The target was a DUF3263 domain-containing protein from Williamsia, possibly a single domain of the full protein. Its site was a mostly helical surface running into the C-terminal end of the chain, and the binder was an antibody Fv. All binding outcomes given here were predicted from models of the target–binder complex, so neither structures nor outcomes were measured.

Target sequence: MATSDTSAPVVSAAAVLAFGRRWSAYGGGPAEDIMVEFGWTSDRFFTELLQLLSTHPPGDLPAPVVASMIEVCRRRIWMGQ

Starting design, numbered sequentially along each chain: VH: QVQLVQSGAEVKKPGSSVKVSCKASGGTFDVYIISWVRQAPGQGLEWMGWIFNLDGSTNYAQKFQGRVIITADESSNTAYMELNSLKSEDTAVYYCAKRILYNRSGSGSRSGKYKEIWGQGTMVTVSS VL: DIVLTQTPLSLPVSLGDQASISCRSSQSHLDSNGITIFHWYLQKPGQSPKLLIYKISNRASGVPDRFSGSGSGTDFTLKISRVEAEDLGVYFCSQKTASPTATFGAGTKLELK

Computed backbone of the complex, before any changes:
Amino acid sequence: MATSDTSAPVVSAAAVLAFGRRWSAYGGGPAEDIMVEFGWTSDRFFTELLQLLSTHPPGDLPAPVVASMIEVCRRRIWMGQ
Amino acid sequence: QVQLVQSGAEVKKPGSSVKVSCKASGGTFDVYIISWVRQAPGQGLEWMGWIFNLDGSTNYAQKFQGRVIITADESSNTAYMELNSLKSEDTAVYYCAKRILYNRSGSGSRSGKYKEIWGQGTMVTVSS
Amino acid sequence: DIVLTQTPLSLPVSLGDQASISCRSSQSHLDSNGITIFHWYLQKPGQSPKLLIYKISNRASGVPDRFSGSGSGTDFTLKISRVEAEDLGVYFCSQKTASPTATFGAGTKLELK
Repeated sequence: MATSDTSAPVVSAAAVLAFGRRWSAYGGGPAEDIMVEFGWTSDRFFTELLQLLSTHPPGDLPAPVVASMIEVCRRRIWMGQ
Repeated sequence: QVQLVQSGAEVKKPGSSVKVSCKASGGTFDVYIISWVRQAPGQGLEWMGWIFNLDGSTNYAQKFQGRVIITADESSNTAYMELNSLKSEDTAVYYCAKRILYNRSGSGSRSGKYKEIWGQGTMVTVSS
Repeated sequence: DIVLTQTPLSLPVSLGDQASISCRSSQSHLDSNGITIFHWYLQKPGQSPKLLIYKISNRASGVPDRFSGSGSGTDFTLKISRVEAEDLGVYFCSQKTASPTATFGAGTKLELK
């Protein structure tokens, strides 16, 4: 029998990390841009980014930069925007 | 349907500790934060801190830094708030409040409705 | 830290009246990092607080359209177009900051004359 709808866009970990790196110094990025690029709310995006940074941080990022990006994720999750 | 059920009222002596639980029913795949807020008799609301369930990270109000420990147990879907070195001014009703970020089982990503539910409160009385 | 000042602290009404509750933040728009998150809560007698309005003007699920929130900068308002008995209780405003903290106003008691 037919499966449920699977047409939703595939979001790659690399795309999430690239957006996070680009916007981290600017508070993480606008929710509108996140919706356009990923089809996600800010809550979803920053949760996904936080998990990536916590479990598989890019090898080319220094630990203090990763920590700073994690703090941005936590602030955006708290704020809910 | 999600509910938050908190542990029962407690009477404590100054200098002791209390640990209040906040158990969620339903919402098994929710990603959420839990905030703890207290209300002294006849007073307003005072935020104490929060925990993110997915990674266990916490933030505490400076007034409570060093005295409060907020934890979560994902397997039992329960959050805890422990307040140490109790004083009479800690007499209050303690509330947990859950803000659901999204549900992992749905598409979740396009539904941005803010959802927040509160437990029934736990009265903690500190007296000698 | 942020201080939220609610006025009035007590608001006596008759059923059917329009009600208006103000909340002022001590943090100016220029001093915030460009993000202001204001919520309104209702605490009915003997109950826990419940979210009423989130992010200034959005009604929570199940909140009737007689409730509206507005504001910008440091000044925010909750209005009830026609007060009903179920609306009685204490209203709290709340602000979140990116620091991350939350603060509540002292409350406004909406009560019958």

In the starting model, target Trp78 lay among heavy-chain Trp47 and Trp50 and light-chain Lys96, Pro100 and Ala102. Its neighbour Ile77 met heavy-chain Ile33, Phe52 and Leu101, while heavy-chain Arg99 formed a salt bridge with target Asp43. Each step was made from, and compared with, the best design so far, called the template.

The first step, heavy-chain I33P, was predicted to weaken binding greatly. Ile33, in CDR-H1, had rested against target Ile77, but the variant could not be placed on the target with confidence. Proline is shorter and lacks a backbone NH, so it may have both removed a nonpolar contact and distorted the local backbone.

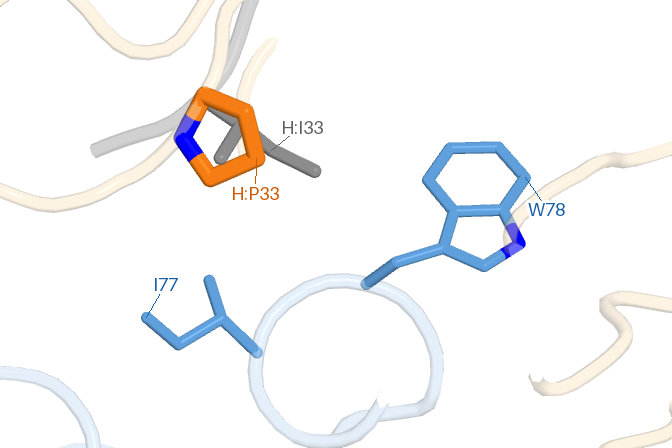
Heavy-chain I33P is laid onto the template's pose near target Ile77 and Trp78, with the old side chain gray, the new one orange and target residues blue. These views use one predicted model apiece and draw its polar contacts as dashes; some don't hold up in repeat predictions, and the text doesn't count them.

Heavy-chain N59Y and L101F together were expected to hurt. In CDR-H2, Asn59 had made no steady contact, and Tyr59 only grazed target Arg74. In CDR-H3, Phe101 kept leucine's contacts with target Asp43 and Ile77. Hydrogen bonds were lost elsewhere, however, from heavy-chain Ser57 to target Arg74 and between the backbones of heavy-chain Ser109 and target Thr41. The larger rings may have shifted the fit.

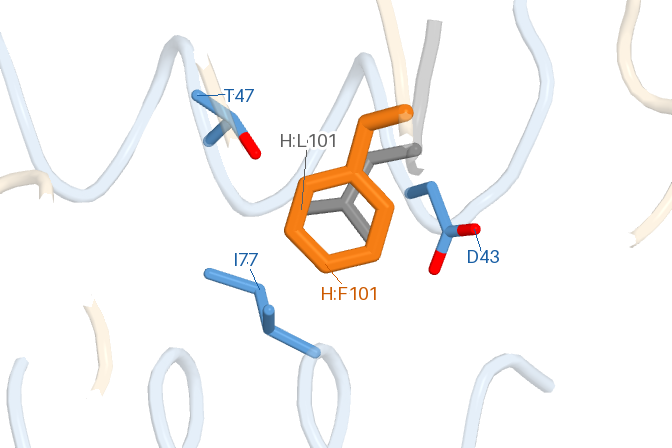
Heavy-chain L101F is shown with target Asp43, Thr47 and Ile77.

With heavy-chain R99K and Y102W, both in CDR-H3, the modelled interface deteriorated sharply. Lys99 retained a hydrogen bond to the backbone of target Ile77, but lost the one to Trp78 and the salt bridge with Asp43. Arginine's broad guanidinium group can span partners that lysine's single amine may not reach together. Trp102 still lay against target Arg44 and hydrogen-bonded to Thr47, where tyrosine had packed, and heavy-chain Val31 gained contact with that threonine. The lost polar bonds were a plausible cause, though the substitutions were not separated.

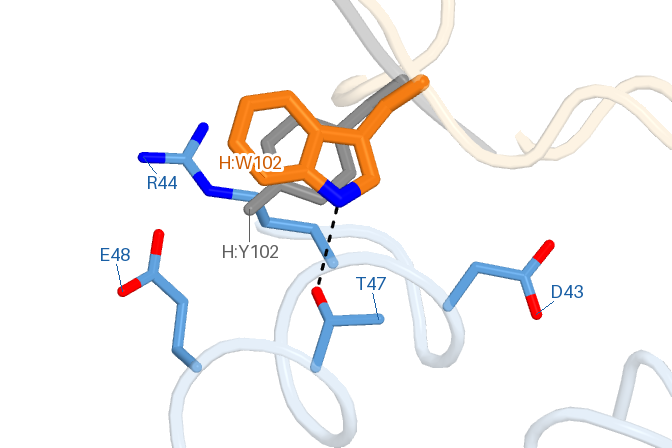
Heavy-chain Y102W appears beside target Asp43, Arg44, Thr47 and Glu48.

A large loss of predicted binding followed heavy-chain D55N. Asp55, in CDR-H2, had only brushed target Leu50, yet the variant had no reliable pose. That faint contact did not explain the result. Since asparagine preserves the shape of aspartate while removing its charge, the charge probably mattered.

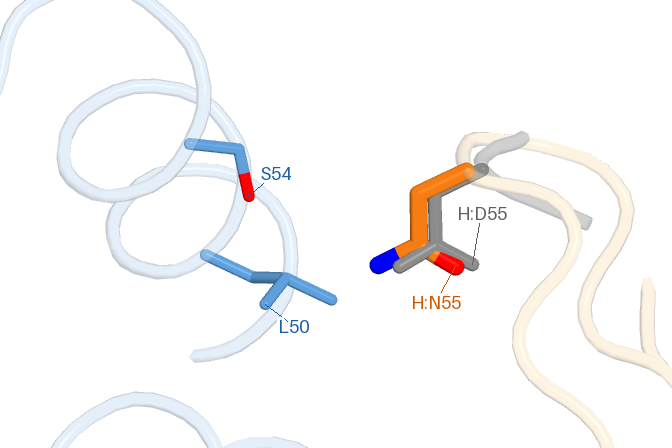
Heavy-chain D55N is superimposed on the template's pose near target Leu50 and Ser54.

The next step paired heavy-chain T58S with L101F and was expected to hurt badly. Thr58, in CDR-H2, had no steady target partner, whereas Leu101 had touched target Asp43 and Ile77. The variant's placement was too uncertain to assign new contacts. Either the added bulk at 101 or the lost methyl group at 58 could have contributed.

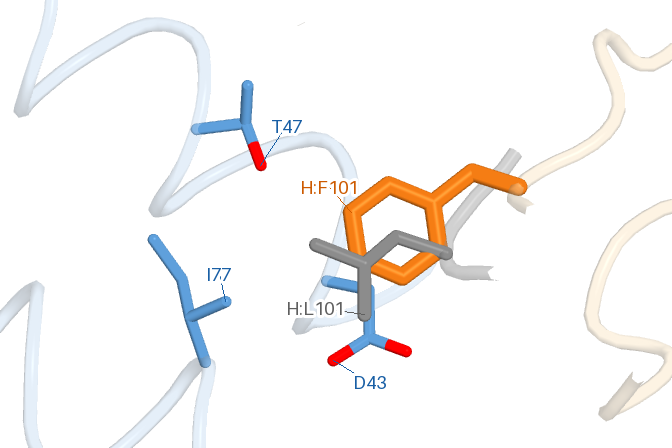
The L101F substitution of this heavy-chain pair is drawn with target Asp43, Thr47 and Ile77.

Heavy-chain R99M with L101P was predicted to weaken binding severely, and no dependable complex emerged. Methionine could supply neither arginine's charge for target Asp43 nor its hydrogen bonds to the backbone of Ile77 and Trp78. Proline, meanwhile, replaced the leucine lying against target Asp43 and Ile77 and may have bent CDR-H3.

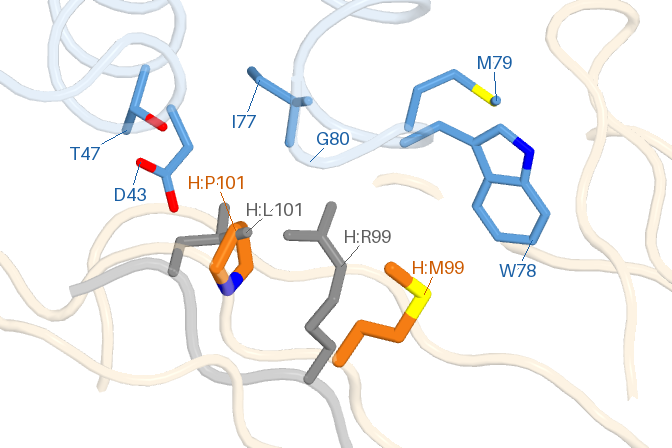
Heavy-chain R99M and L101P are shown with target Asp43, Thr47 and Ile77 through Gly80.

Heavy-chain S111G left predicted binding essentially unchanged, and the template was kept. Serine and glycine alike only skimmed target Thr41, which suggested that the hydroxyl at this CDR-H3 position contributed little.

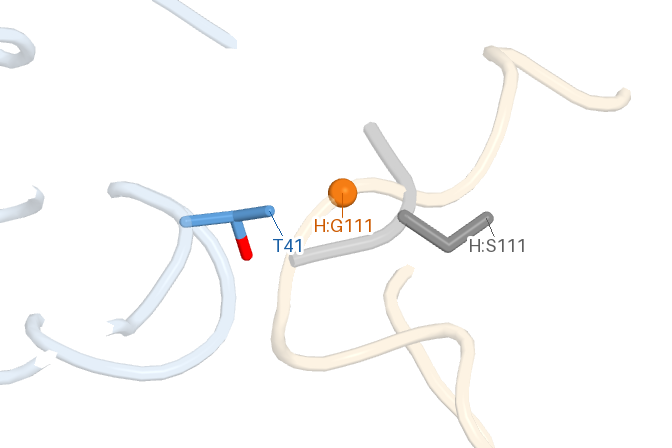
Heavy-chain S111G is shown near target Thr41.

When heavy-chain L101F was combined with G108Q, the modelled interface deteriorated greatly. Gly108, in CDR-H3, had made no lasting contact, and without a trustworthy pose it was unclear whether Phe101 still reached target Asp43 and Ile77. Crowding by the ring or loss of glycine's backbone freedom might have been responsible.

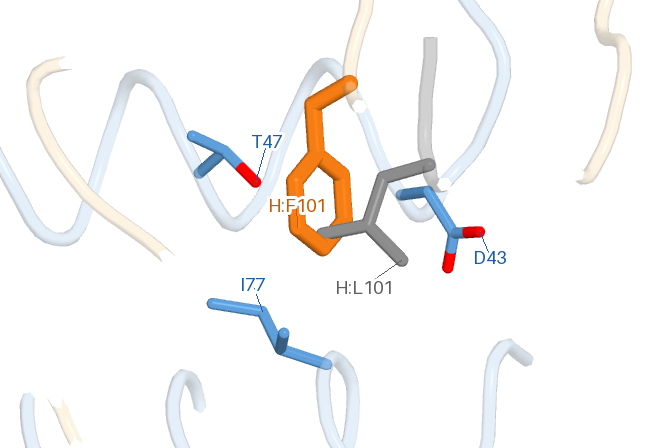
Target Asp43, Thr47 and Ile77 are drawn around heavy-chain L101F.

Heavy-chain D55S and G108Q were likewise expected to hurt a great deal. The variant found no convincing placement, although Asp55 had scarcely touched target Leu50 and Gly108 had no steady partner. Serine, like asparagine, removed the negative charge at 55, but the glutamine could also have played a part.

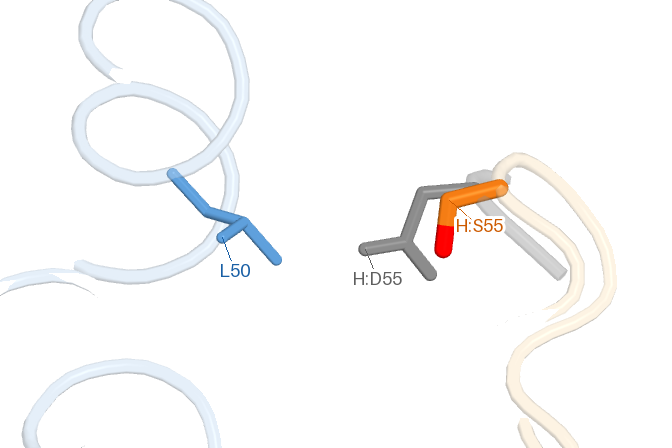
Heavy-chain D55S is overlaid on the template's pose beside target Leu50.

Predicted binding fell steeply with heavy-chain S109I and light-chain K96W. Ser109, in CDR-H3, had shared a backbone hydrogen bond with target Thr41, which Ile109 merely grazed. In CDR-L3, Trp96 preserved lysine's packing against target Trp78 but lost its hydrogen bond to that residue's backbone. Both substitutions thus added hydrophobic bulk while a polar bond disappeared, and either may have accounted for the decline.

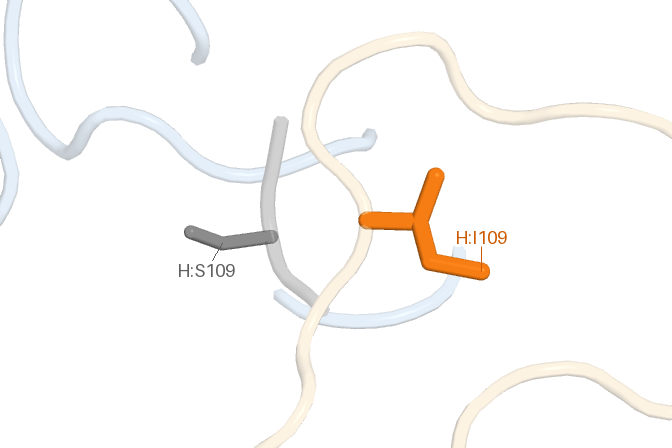
Heavy-chain S109I is shown with the old binder laid onto the new pose and no target residue near enough to draw.

Heavy-chain N59T with L101F was predicted to weaken binding markedly. Asn59 had no steady contact to lose, and the uncertain pose left Phe101's relation to target Asp43 and Ile77 unresolved. Phenylalanine had now fared poorly alongside four different substitutions, which implicated it without isolating it.

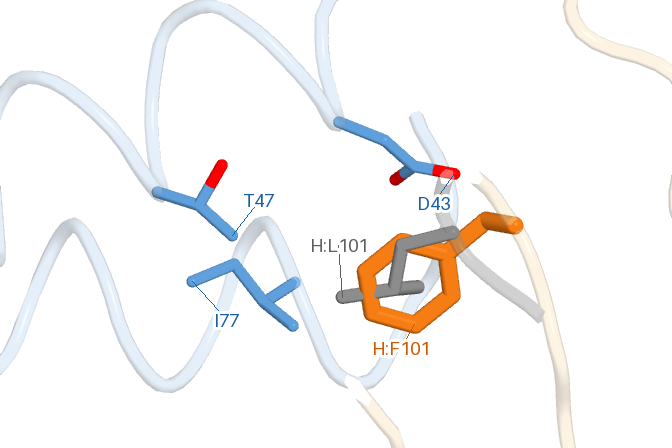
Heavy-chain L101F from this step appears with target Asp43, Thr47 and Ile77.

The modelled interface deteriorated substantially with heavy-chain Y102S and S111P. Ser102 lost the tyrosine's contacts with target Arg44 and Thr47, while Pro111 only brushed target Met35 and Thr41. Hydrogen bonds from heavy-chain Arg99 to target Trp78 and from heavy-chain Ser109 to target Thr41 also vanished. Removing the ring, stiffening the loop, or both may have unsettled CDR-H3. The starting design remained the template.

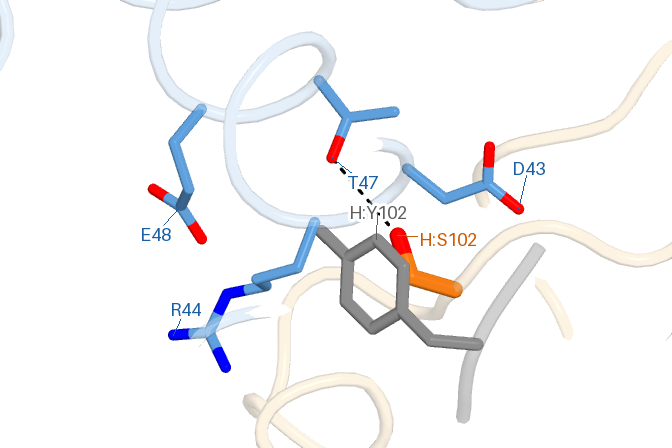
Heavy-chain Y102S is drawn with target Asp43, Arg44, Thr47 and Glu48.

Heavy-chain L54V was predicted to strengthen binding. Leu54, in CDR-H2, had lain against target Gln51, whereas valine met both Gln51 and Thr47. Heavy-chain Asp55 also settled against target Leu50, and heavy-chain Tyr102 reached target Asp43. The shorter, β-branched side chain apparently let the binder sit closer to the helix. This variant became the template.

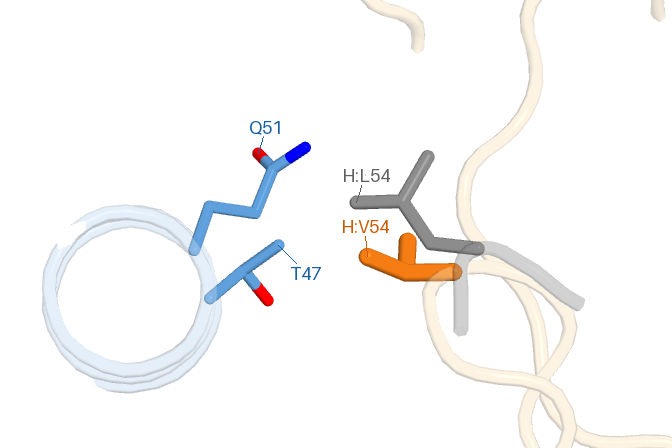
Heavy-chain L54V is shown with target Thr47 and Gln51.

Adding heavy-chain G108T and S109D was expected to help, and both were carried forward. In the template, Ser109 now only skimmed target Trp40 and Thr41, and Gly108 had no steady partner. Neither new residue made steady contact, so direct interactions did not explain the gain. A change in loop conformation or charge was possible, but neither substitution could be credited alone.

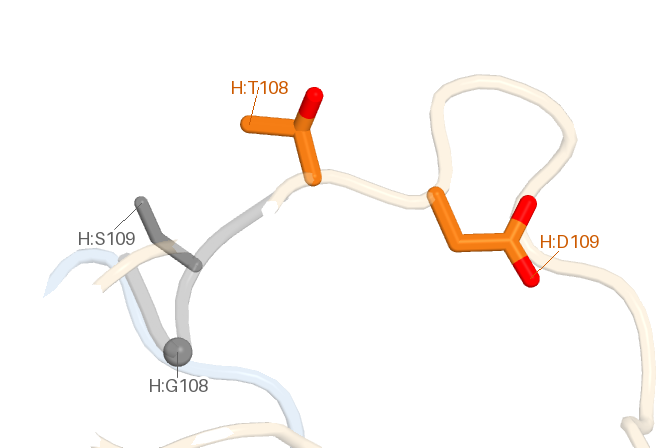
Heavy-chain G108T and S109D are shown with the old binder laid onto the new pose and no target residue within drawing range.

On this template, heavy-chain Y102L was predicted to weaken binding greatly and was not kept. Tyr102 had spread across target Asp43, Arg44 and Thr47, whereas the leucine variant could not be positioned reliably. Hydrophobicity alone seemed a poor replacement for a flat, hydroxyl-bearing ring on this polar patch.

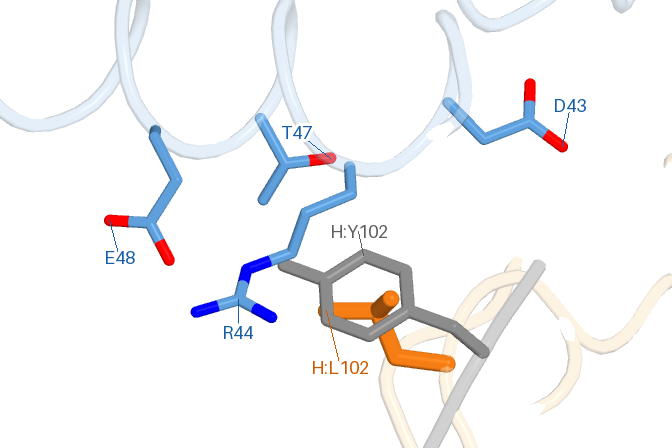
Heavy-chain Y102L is laid onto the template's pose with target Asp43, Arg44, Thr47 and Glu48.

The best design overall carried heavy-chain L54V, G108T and S109D. Its interface was modelled with confidence, and it was predicted to bind better than the starting design.

Final design: VH: QVQLVQSGAEVKKPGSSVKVSCKASGGTFDVYIISWVRQAPGQGLEWMGWIFNVDGSTNYAQKFQGRVIITADESSNTAYMELNSLKSEDTAVYYCAKRILYNRSGSTDRSGKYKEIWGQGTMVTVSS VL: DIVLTQTPLSLPVSLGDQASISCRSSQSHLDSNGITIFHWYLQKPGQSPKLLIYKISNRASGVPDRFSGSGSGTDFTLKISRVEAEDLGVYFCSQKTASPTATFGAGTKLELK

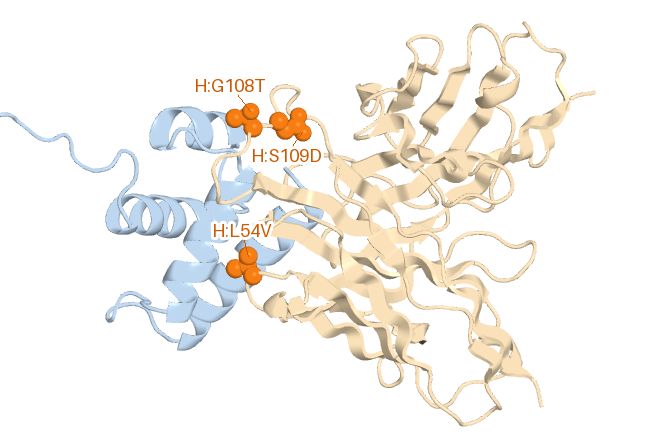
The whole final complex is shown with the target pale blue, the binder pale orange and the side chains that differ from the start as orange spheres.

Taken together, the predictions favored an aromatic and aliphatic enclosure for target Ile77 and Trp78, supplied by heavy-chain Ile33, Trp47, Trp50, Phe52 and Leu101 with light-chain Pro100 and Ala102. Around it they favored well-placed polar groups: heavy-chain Arg99 for target Asp43 and the Ile77 backbone, light-chain Lys96 for the target Trp78 backbone, and heavy-chain Asp55. In the final model that aspartate formed a salt bridge with target Arg74, a possible reason why its neutral replacements fared poorly. Against the helix bearing target Thr47, the preferred heavy-chain residues were a compact valine at 54 and tyrosine at 102, while the Thr108–Asp109 pair was favored without steady contact.

The predictions disfavored proline at heavy-chain 33, loss of the charge at 55 and leucine at 102. Less certainly, because the evidence came from paired substitutions, they also disfavored phenylalanine or proline at heavy-chain 101, tryptophan or serine at 102, and replacement of heavy-chain Arg99 or light-chain Lys96 by side chains that gave up their polar bonds.